# A nanobody against NrdI

The target is the NrdI protein from the Terrabacteria group.

Target sequence: MIVVFDSLTGQCQRFAEKLGVPCIDILDYEPIDEDIFLVTRSWDFGKVTEETKAFLEHEAAKVIGLAVGGNRNWGTNFGAAGDKIHHEYNIELVLKFEGSGFTKDVELVQTWIESYKGRTNK

Starting nanobody, numbered sequentially along the chain: QVQLVESGGGLVQPGRSLRLSCAASGYKLRFWRSAWYRQAPGKQRELVASIRPKGRTEYADSVKGRFTISRDNGKNTVYLQMNSLKPEDTAVYYCNVNSPEYWGQGTQVTVSS

In silico complex, binder last:
């Protein structure tokens, strides 16, 4: 399993690095035969980024879950890119987070990842 | 469907230049690593040059200073400028977009007196 992150200001990168799983910038990603946890961001009032769209066009089948960074000041648009990805690709939206994520947010995703590995290690 | 079409190969004398082009469809090169590989008869395919979405390039030691990889995102095309060609550059040159299963058909470069 690897974490692929889409980060503009470094916030999604810092969240991904806290997960304790090998991670790579979406623009440095080279296709690999591994399950992927996606850490992406919302932009422009809840849109999916062009980087994440281009990635999902080819790699969506490997993506087992996602977390989305957002700003709660956007109200109903908070993390809306995550909802759009979930609806289009049927990928589980595990968490919406702010900034680089609170400790509790990181622990939630870590727990989800370990649960997933337990289901697939046989 | 991914398609990669190489062009620009040919027969040239040592010391001359060629420019290879690879037109891509199905992958947006601005978001994916592109590369040129080459394979001479009886040898394994080897990386010649690569370019990443953010513009970072890599070169094989044998071509550094002579070859330049570049990308035109508007044309979705990656180029290899090959200067100061030597007989040892003789090979079939292949375009690849960040996946071991998607290759162009190749273009022959022959450097000979």
């Amino acid at each position: 399993m690897i974490v692929v992150f889409d980060s503009l200001t470094g916030q999604c990168q810092r969240f991904a690095e806290k997960l304790g799983v090998p991670c790579i910038d979406i623009l440095d990603y080279e296709p690999i035969d591994e399950d992927i946890f996606l850490v992406t961001r919302s932009w422009d009032f809840g849109k999916v980024t062009e980087e994440t769209k281009a990635f999902l066009e080819h790699e969506a089948a490997k993506v087992i879950g996602l977390a989305v960074g957002g700003n709660r000041n956007w109200g109903t648009n908070f993390g809306a890119a995550g909802d759009k990805i979930h609806h289009e690709y049927n990928i589980e939206l595990v968490l919406k987070f702010e900034g680089s994520g609170f400790t509790k947010d990181v622990e939630l995703v870590q727990t989800w990842i370990e649960s997933y590995k337990g289901r697939t290690n046989k | 469907q991914v398609q990669l079409v190489e062009s620009g190969g040919g027969l040239v004398q040592p010391g001359r230049s060629l420019r290879l082009s690879c037109a891509a469809s199905g992958y947006k090169l601005r978001f994916w690593r592109s590369a040129w590989y080459r394979q001479a008869p009886g040898k394994q395919r080897e990386l010649v040059a690569s370019i990443r979405p953010k513009g970072r390039t890599e070169y094989a030691d044998s071509v550094k200073g002579r070859f330049t990889i570049s990308r035109d995102n508007g044309k979705n095309t990656v180029y290899l400028q090959m200067n100061s060609l030597k007989p040892e550059d003789t090979a079939v040159y292949y375009c690849n977009v960040n996946s071991p299963e998607y290759w162009g058909q190749g273009t022959q470069v022959t450097v000979s007196s």

All structures and binding outcomes here are computer predictions rather than measurements.

## The contacts at target His58 and Leu27

The first candidate swaps the binder's glycine 26 to arginine, tyrosine 27 to valine and proline 53 to arginine. Gly26 hydrogen-bonds through its backbone to target His58, Tyr27 lies against that histidine, and Pro53 rests on target Leu27. Next to the starting design, this variant is predicted to bind far worse. No reliable pose emerges, though the long arginines may fit poorly where compact residues sat. The starting design remains the template.

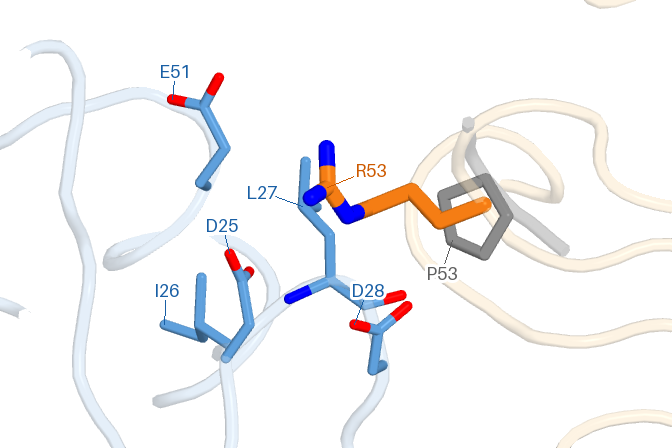
Proline 53 to arginine, overlaid on the earlier pose near target Asp25, Leu27 and Asp28, with the old side chain gray, the new one orange and target residues blue. The close-ups each come from a single predicted structure, whose polar contacts are dashed; a bond that most other predictions lack is treated as absent in the text.

The next candidate takes tyrosine 27 to valine, lysine 54 to arginine and asparagine 98 to tyrosine. Tyr27 contacts target His58, Lys54 pairs with target Asp25 and leans on Leu27, and Asn98 meets target Pro31. With these swaps, the complex is expected to be more stable, and they enter the template. Val27 only grazes the histidine, and Arg54 keeps the lysine's contacts. Tyr98 spans target Pro31, His58 and Glu59, hydrogen-bonding to Glu59 and the His58 backbone. That added reach is a plausible, though unisolated, source of the gain.

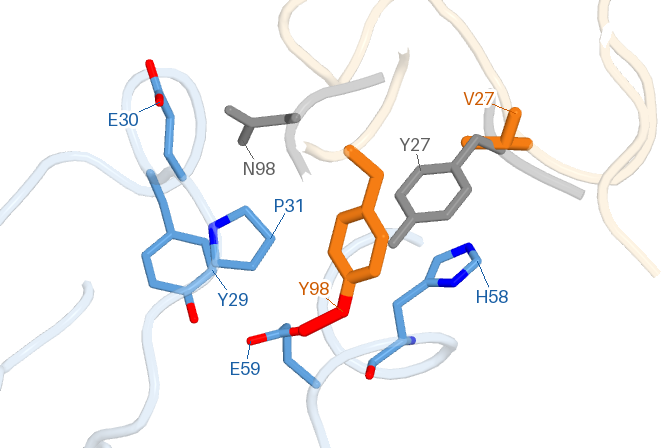
Asparagine 98 to tyrosine and tyrosine 27 to valine, with target Pro31, His58 and Glu59.

## The target loop from Tyr29 to Pro31

Tryptophan 32 to tyrosine is paired with tyrosine 98 to asparagine. Trp32 lies against target Tyr29, Pro31, Phe55 and His58, with Tyr98 sharing Pro31 and His58. The change seems to hurt predicted binding badly. The model cannot place the binder with confidence, perhaps because shrinking both residues leaves this largely nonpolar patch poorly covered.

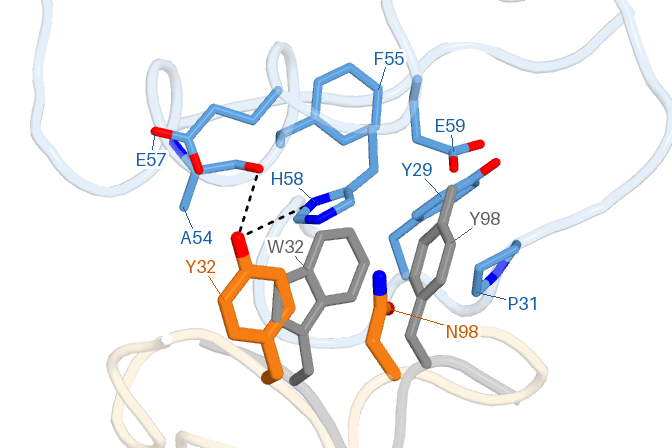
Tryptophan 32 to tyrosine and tyrosine 98 to asparagine, with target Tyr29, Pro31, Phe55 and His58.

Another candidate swaps glycine 26 to serine and arginine 33 to glycine. Gly26 now only brushes target His58, while Arg33 lies along target Glu30 and forms a salt bridge with it. Affinity is estimated to be far below the template's. The pose is uncertain, but glycine can supply neither the arginine's charge nor its packing, a likely cost.

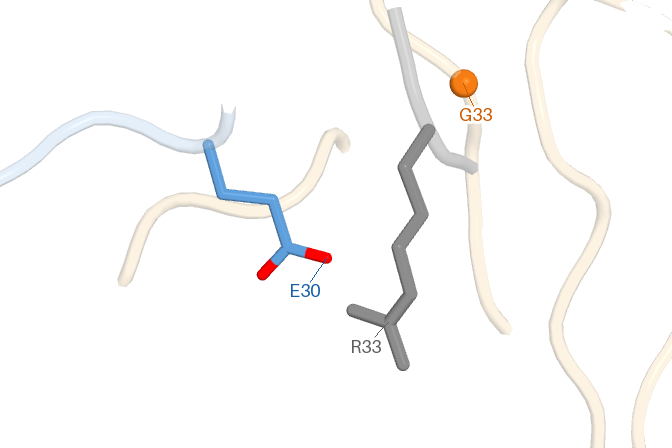
Arginine 33 to glycine, overlaid on the earlier pose beside target Glu30.

Arginine 33 to tyrosine comes with serine 99 to aspartate. Arg33 is paired with target Glu30, and Ser99 just reaches target Pro31. Next to the template, the variant is predicted to bind far worse. It has no dependable pose. Removing a positive charge and adding a negative one near a glutamate may be unfavorable on both counts.

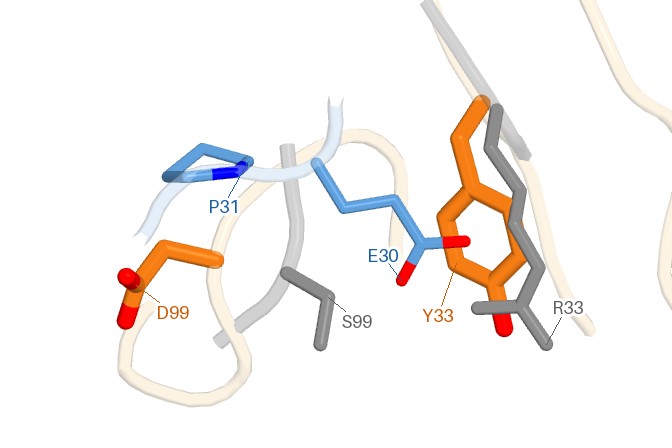
Arginine 33 to tyrosine and serine 99 to aspartate, overlaid on the earlier pose with target Glu30 and Pro31.

## The helical surface from target Glu50 to Lys62

This candidate takes phenylalanine 31 to tyrosine and tyrosine 98 to leucine. Phe31 covers target Glu50, Glu51 and Ala54, while Tyr98 contacts target Pro31, His58 and Glu59. With both swaps, the modelled complex is more stable, and it becomes the template. Tyr31 covers the same residues. Leu98 stays on Pro31 and His58 without the hydrogen bonds, suggesting that nonpolar contact can suffice there. The contacts do not explain the gain itself.

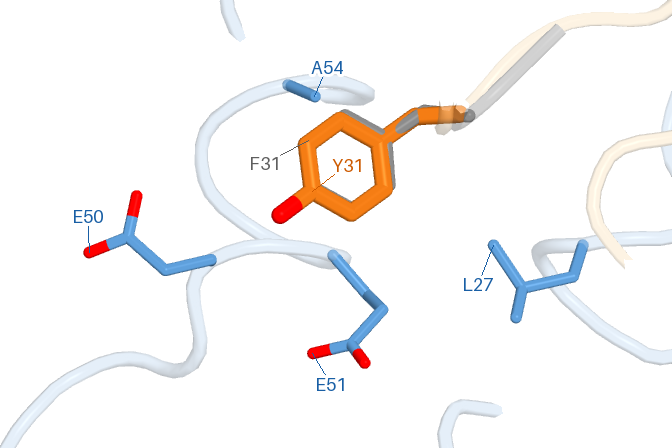
Phenylalanine 31 to tyrosine, with target Leu27, Glu50, Glu51 and Ala54.

Next come tyrosine 31 to lysine, arginine 52 to asparagine, leucine 98 to threonine and serine 99 to leucine. Tyr31 lies on target Glu50, Glu51 and Ala54, and Arg52 pairs with target Glu30. Leu98 rests on target Pro31 and His58, and Ser99 grazes Pro31. The set seems to hurt predicted binding severely. No trustworthy pose results, and with a ring, a salt bridge and a nonpolar side chain all removed, the cause cannot be singled out.

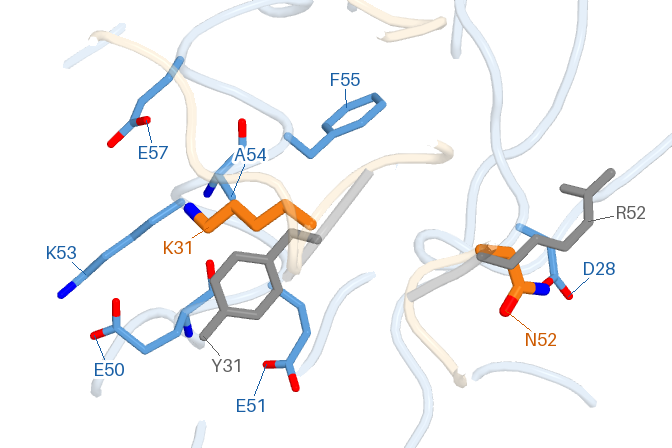
Tyrosine 31 to lysine and arginine 52 to asparagine, overlaid on the earlier pose with target Asp28, Glu50, Glu51 and Ala54.

Tyrosine 31 to phenylalanine is combined with glutamate 101 to arginine. Tyr31 sits on target Glu50, Glu51 and Ala54, whereas Glu101 has no lasting contact. Estimated affinity is higher than the template's, and both swaps carry forward. Phe31 keeps the same partners. Arg101 forms a salt bridge with target Glu59 and a hydrogen bond to the His58 backbone, despite the like charge of target Lys62 nearby. The charge reversal probably suits this acidic spot. Elsewhere, Val27 settles onto target His58 and Trp32 leaves target Pro31.

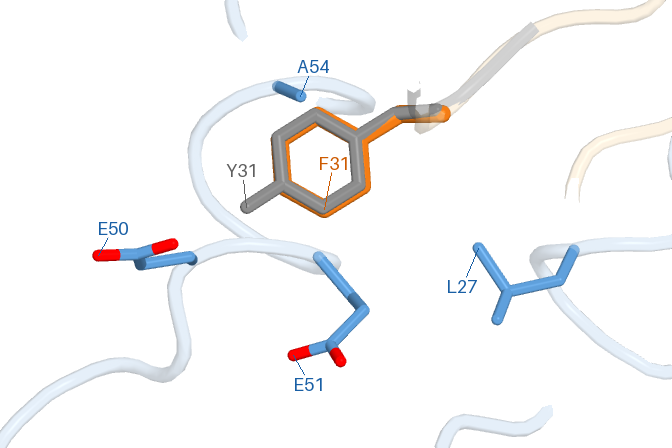
Tyrosine 31 to phenylalanine, with target Leu27, Glu50, Glu51 and Ala54.

## CDR2 at target Asp25 to Asp28

A further candidate swaps proline 53 to phenylalanine, arginine 54 to lysine and tyrosine 102 to methionine. Pro53 and Arg54 both touch target Leu27, Arg54 also pairs with target Asp25 and Asp28, and Tyr102 hydrogen-bonds to target His58. Next to the template, predicted binding is far worse. The binder's position is unresolved. Lysine served at 54 in the starting design, so losing the rigid proline or the tyrosine's hydrogen bond is more suspect.

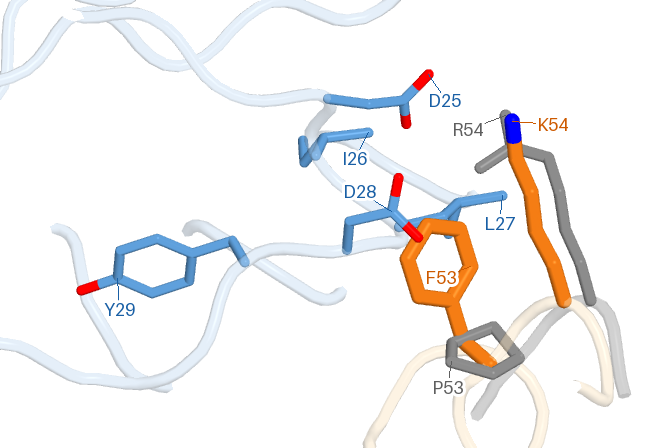
Proline 53 to phenylalanine and arginine 54 to lysine, overlaid on the earlier pose with target Asp25, Leu27 and Asp28.

## CDR1 and CDR3 around target His58

Lysine 28 to threonine accompanies leucine 98 to tyrosine. Lys28 has no steady partner, and Leu98 lies on target Pro31 and His58. With these swaps, the complex is expected to be much less stable. Thr28 stays out of contact, Tyr98 adds a hydrogen bond to target Glu59, and Tyr102 packs against His58. However, Gly26 and Val27 lose that histidine, and Trp32 loses target Tyr29. In this setting, the larger ring may push CDR1 out of place.

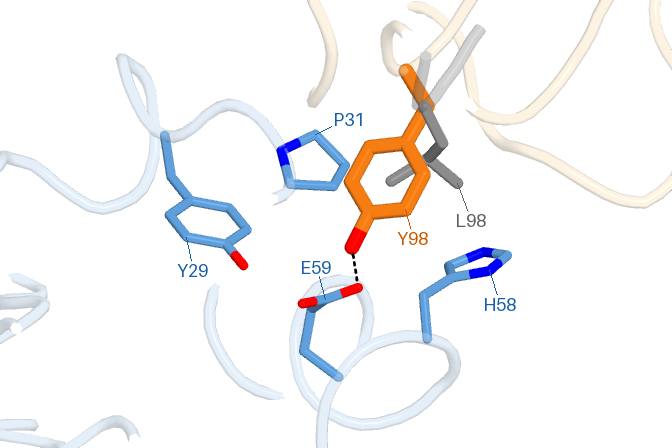
Leucine 98 to tyrosine, with target Tyr29, Pro31, His58 and Glu59.

The following candidate takes tryptophan 32 to phenylalanine and serine 99 to glycine. Trp32 contacts target Tyr29, Phe55 and His58, and Ser99 skims target Pro31. The change seems to do little to predicted binding, so the template stays. Phe32 lies on target Ala54, Phe55 and His58, while Gly99 grazes target Glu30 and Pro31. Leu98 takes over target Tyr29 and Tyr102 leans on His58, but Arg54 loses target Asp28. The gains and losses appear to cancel.

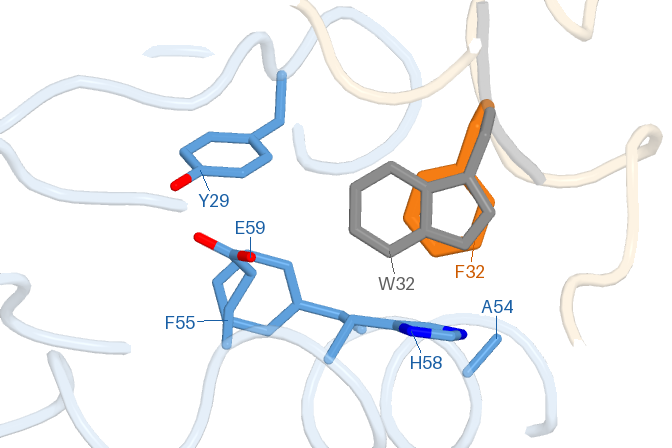
Tryptophan 32 to phenylalanine, with target Tyr29, Ala54, Phe55 and His58.

Glycine 26 to phenylalanine is tried with leucine 98 to valine and tyrosine 102 to proline. All three original residues contact target His58, Gly26 and Tyr102 by hydrogen bonds, and Leu98 also reaches target Pro31. Affinity is estimated to be lower than the template's. Phe26 hardly meets the histidine, Pro102 has no stable contact, and Val98 gives up Pro31, which Trp32 picks up. Arg101 also loses target His58 and Glu59, possibly because the neighboring proline reshapes CDR3.

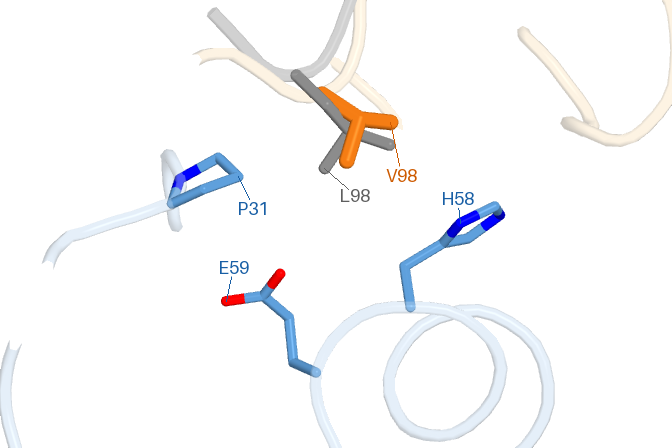
Leucine 98 to valine, with target Pro31, His58 and Glu59.

## The nonpolar contacts at target Ala54 and Leu27

Phenylalanine 31 to lysine is paired with proline 53 to phenylalanine. Phe31 covers target Glu50, Glu51 and Ala54, and Pro53 sits on target Leu27. Next to the template, this variant is predicted to bind far worse. No convincing pose is found. Despite the nearby glutamates, position 31 may need a flat ring more than a positive charge, although the proline swap could account for the loss alone.

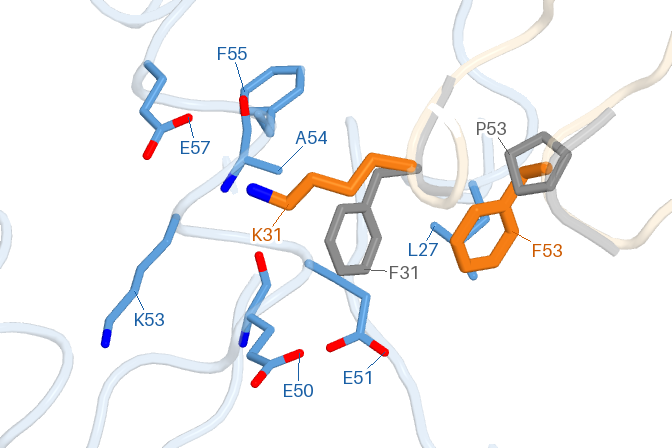
Phenylalanine 31 to lysine and proline 53 to phenylalanine, overlaid on the earlier pose with target Leu27, Glu50, Glu51 and Ala54.

Another candidate swaps tryptophan 32 to tyrosine and leucine 98 to asparagine. Between them, Trp32 and Leu98 cover target Tyr29, Pro31, Phe55 and His58. With these swaps, the modelled complex is much less stable. Tyr32 lies on target Ala54 and His58, hydrogen-bonding to the Ala54 backbone, and Asn98 hydrogen-bonds to His58. Arg52 and Arg101 gain some packing, but Gly26 and Val27 leave the histidine and Arg54 loses target Asp28. The new polar bonds apparently cannot replace the lost nonpolar contact.

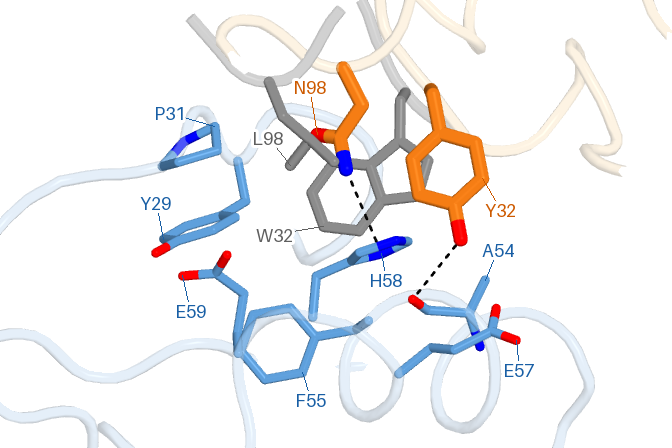
Tryptophan 32 to tyrosine and leucine 98 to asparagine, with target Pro31, Ala54, Phe55 and His58.

## The acidic residues at target Glu30 and Glu59

This candidate takes phenylalanine 31 to valine, arginine 52 to alanine, proline 53 to leucine and arginine 101 to tyrosine. Phe31 covers target Glu50, Glu51 and Ala54, Pro53 meets target Leu27, and the arginines pair with target Glu30 and Glu59, respectively. The set seems to hurt predicted binding greatly. The pose is unreliable, plausibly because charge pairing and packing are disturbed together.

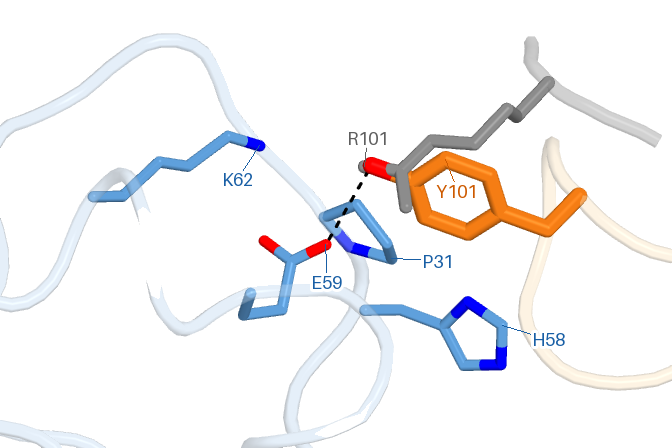
Arginine 101 to tyrosine, with target Pro31, His58, Glu59 and Lys62.

Valine 27 to isoleucine comes with phenylalanine 31 to tyrosine, arginine 52 to tyrosine and serine 99 to tyrosine. Val27 touches target His58, Phe31 covers target Glu50, Glu51 and Ala54, Arg52 pairs with target Glu30, and Ser99 brushes target Pro31. Estimated affinity is far below the template's. Positions 27, 31 and 99 keep their partners, and Trp32 gains target Glu59. Tyr52 lies against Glu30 with a hydrogen bond in place of the salt bridge. These modest shifts do not explain so large a drop.

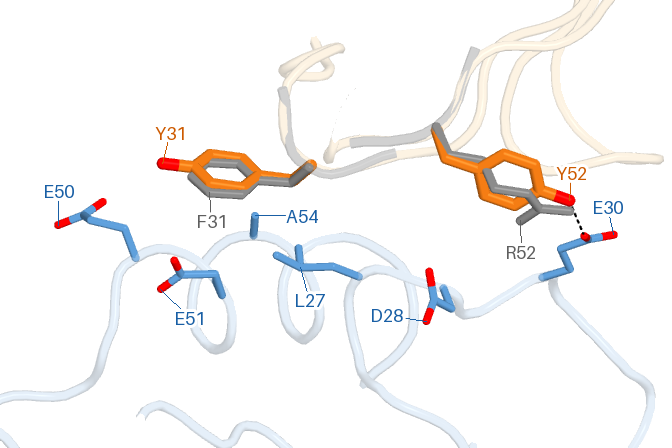
Phenylalanine 31 to tyrosine and arginine 52 to tyrosine, with target Glu30, Glu50, Glu51 and Ala54.

The next candidate combines lysine 28 to threonine, tryptophan 32 to phenylalanine, leucine 98 to tyrosine and serine 99 to glycine. Lys28 has no regular partner, Trp32 contacts target Tyr29, Phe55 and His58, Leu98 meets target Pro31 and His58, and Ser99 grazes Pro31. Next to the template, the variant is predicted to bind better, and all four swaps carry forward.

Thr28 remains free, and Phe32 sits on target Ala54 and His58. Tyr98 stretches along target Tyr29, Glu30 and Pro31 and hydrogen-bonds to Glu59, while the Gly99 backbone bonds to Glu30. Phe31 gains target Leu27, Arg101 gains Pro31 and Tyr102 packs against His58, though Gly26 loses its hydrogen bond and Arg52 its salt bridge. Tried as separate pairs, these swaps gave a large predicted loss and little change, so the smaller residues at 32 and 99 may make room for Tyr98.

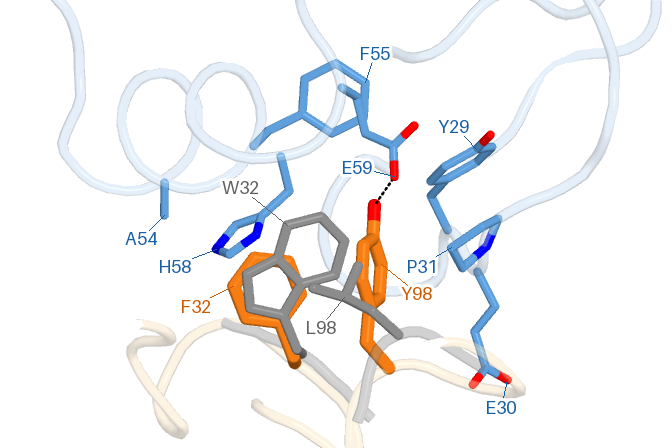
Leucine 98 to tyrosine and tryptophan 32 to phenylalanine, with target Tyr29, Glu30, Pro31, Ala54, His58 and Glu59.

Arginine 33 to threonine is paired with tyrosine 98 to asparagine. Arg33 forms a salt bridge with target Glu30, and Tyr98 spans target Tyr29 to Pro31 and Glu59. With these swaps, the complex is expected to be much less stable. Thr33 scarcely reaches the glutamate. Asn98 keeps Pro31 and the hydrogen bond to Glu59 but loses Tyr29 and Glu30. Binder Pro100 gains target Pro31, yet the shorter side chains probably leave too much of the loop uncovered.

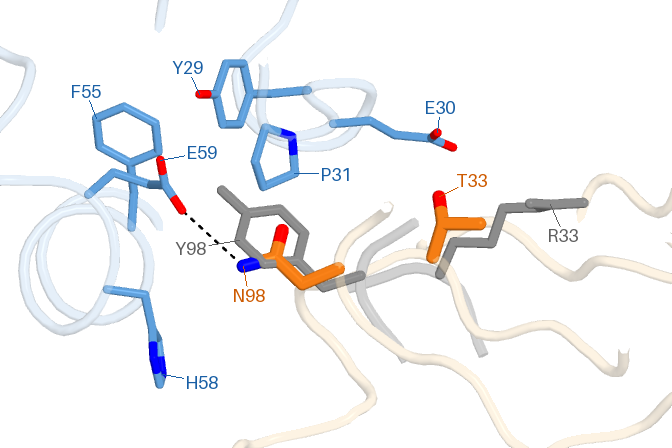
Tyrosine 98 to asparagine and arginine 33 to threonine, with target Tyr29, Glu30, Pro31 and Glu59.

## The whole interface

The best design carries Val27, Thr28, Phe32, Arg54, Tyr98, Gly99 and Arg101. It is predicted to bind far better than the starting nanobody, with a confidently modelled interface.

Final sequence: QVQLVESGGGLVQPGRSLRLSCAASGVTLRFFRSAWYRQAPGKQRELVASIRPRGRTEYADSVKGRFTISRDNGKNTVYLQMNSLKPEDTAVYYCNVYGPRYWGQGTQVTVSS

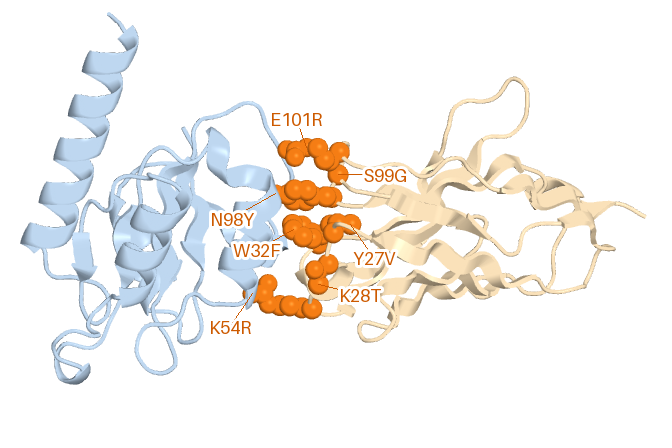
The final complex, with the target pale blue, the binder pale orange and side chains that differ from the start as orange spheres.

The predictions favor a binder that covers the target's nonpolar surface and places arginines against the surrounding acids. Binder Arg30 pairs with target Glu50, Arg33 with Glu30, Arg54 with Asp25 and Arg101 with Glu59. Every candidate that replaces Arg33 fares far worse, though always alongside another swap, whereas the best design does without Arg52's salt bridge.

For packing, the predictions favor phenylalanine or tyrosine at binder position 31, over target Glu50, Glu51 and Ala54, and phenylalanine or tryptophan at 32, against target His58. Val27 and Tyr102 also meet that histidine, and Pro53 rests on target Leu27. Position 98 suits a large side chain on target Pro31: leucine works beside Trp32, while tyrosine does best with Phe32 and Gly99.

The swaps to avoid, with the caveat that none is tested alone, are those that remove Arg33, the ring at 31, Gly26, Pro53 or Tyr102, put a short side chain at 98, or add bulk or negative charge at 99.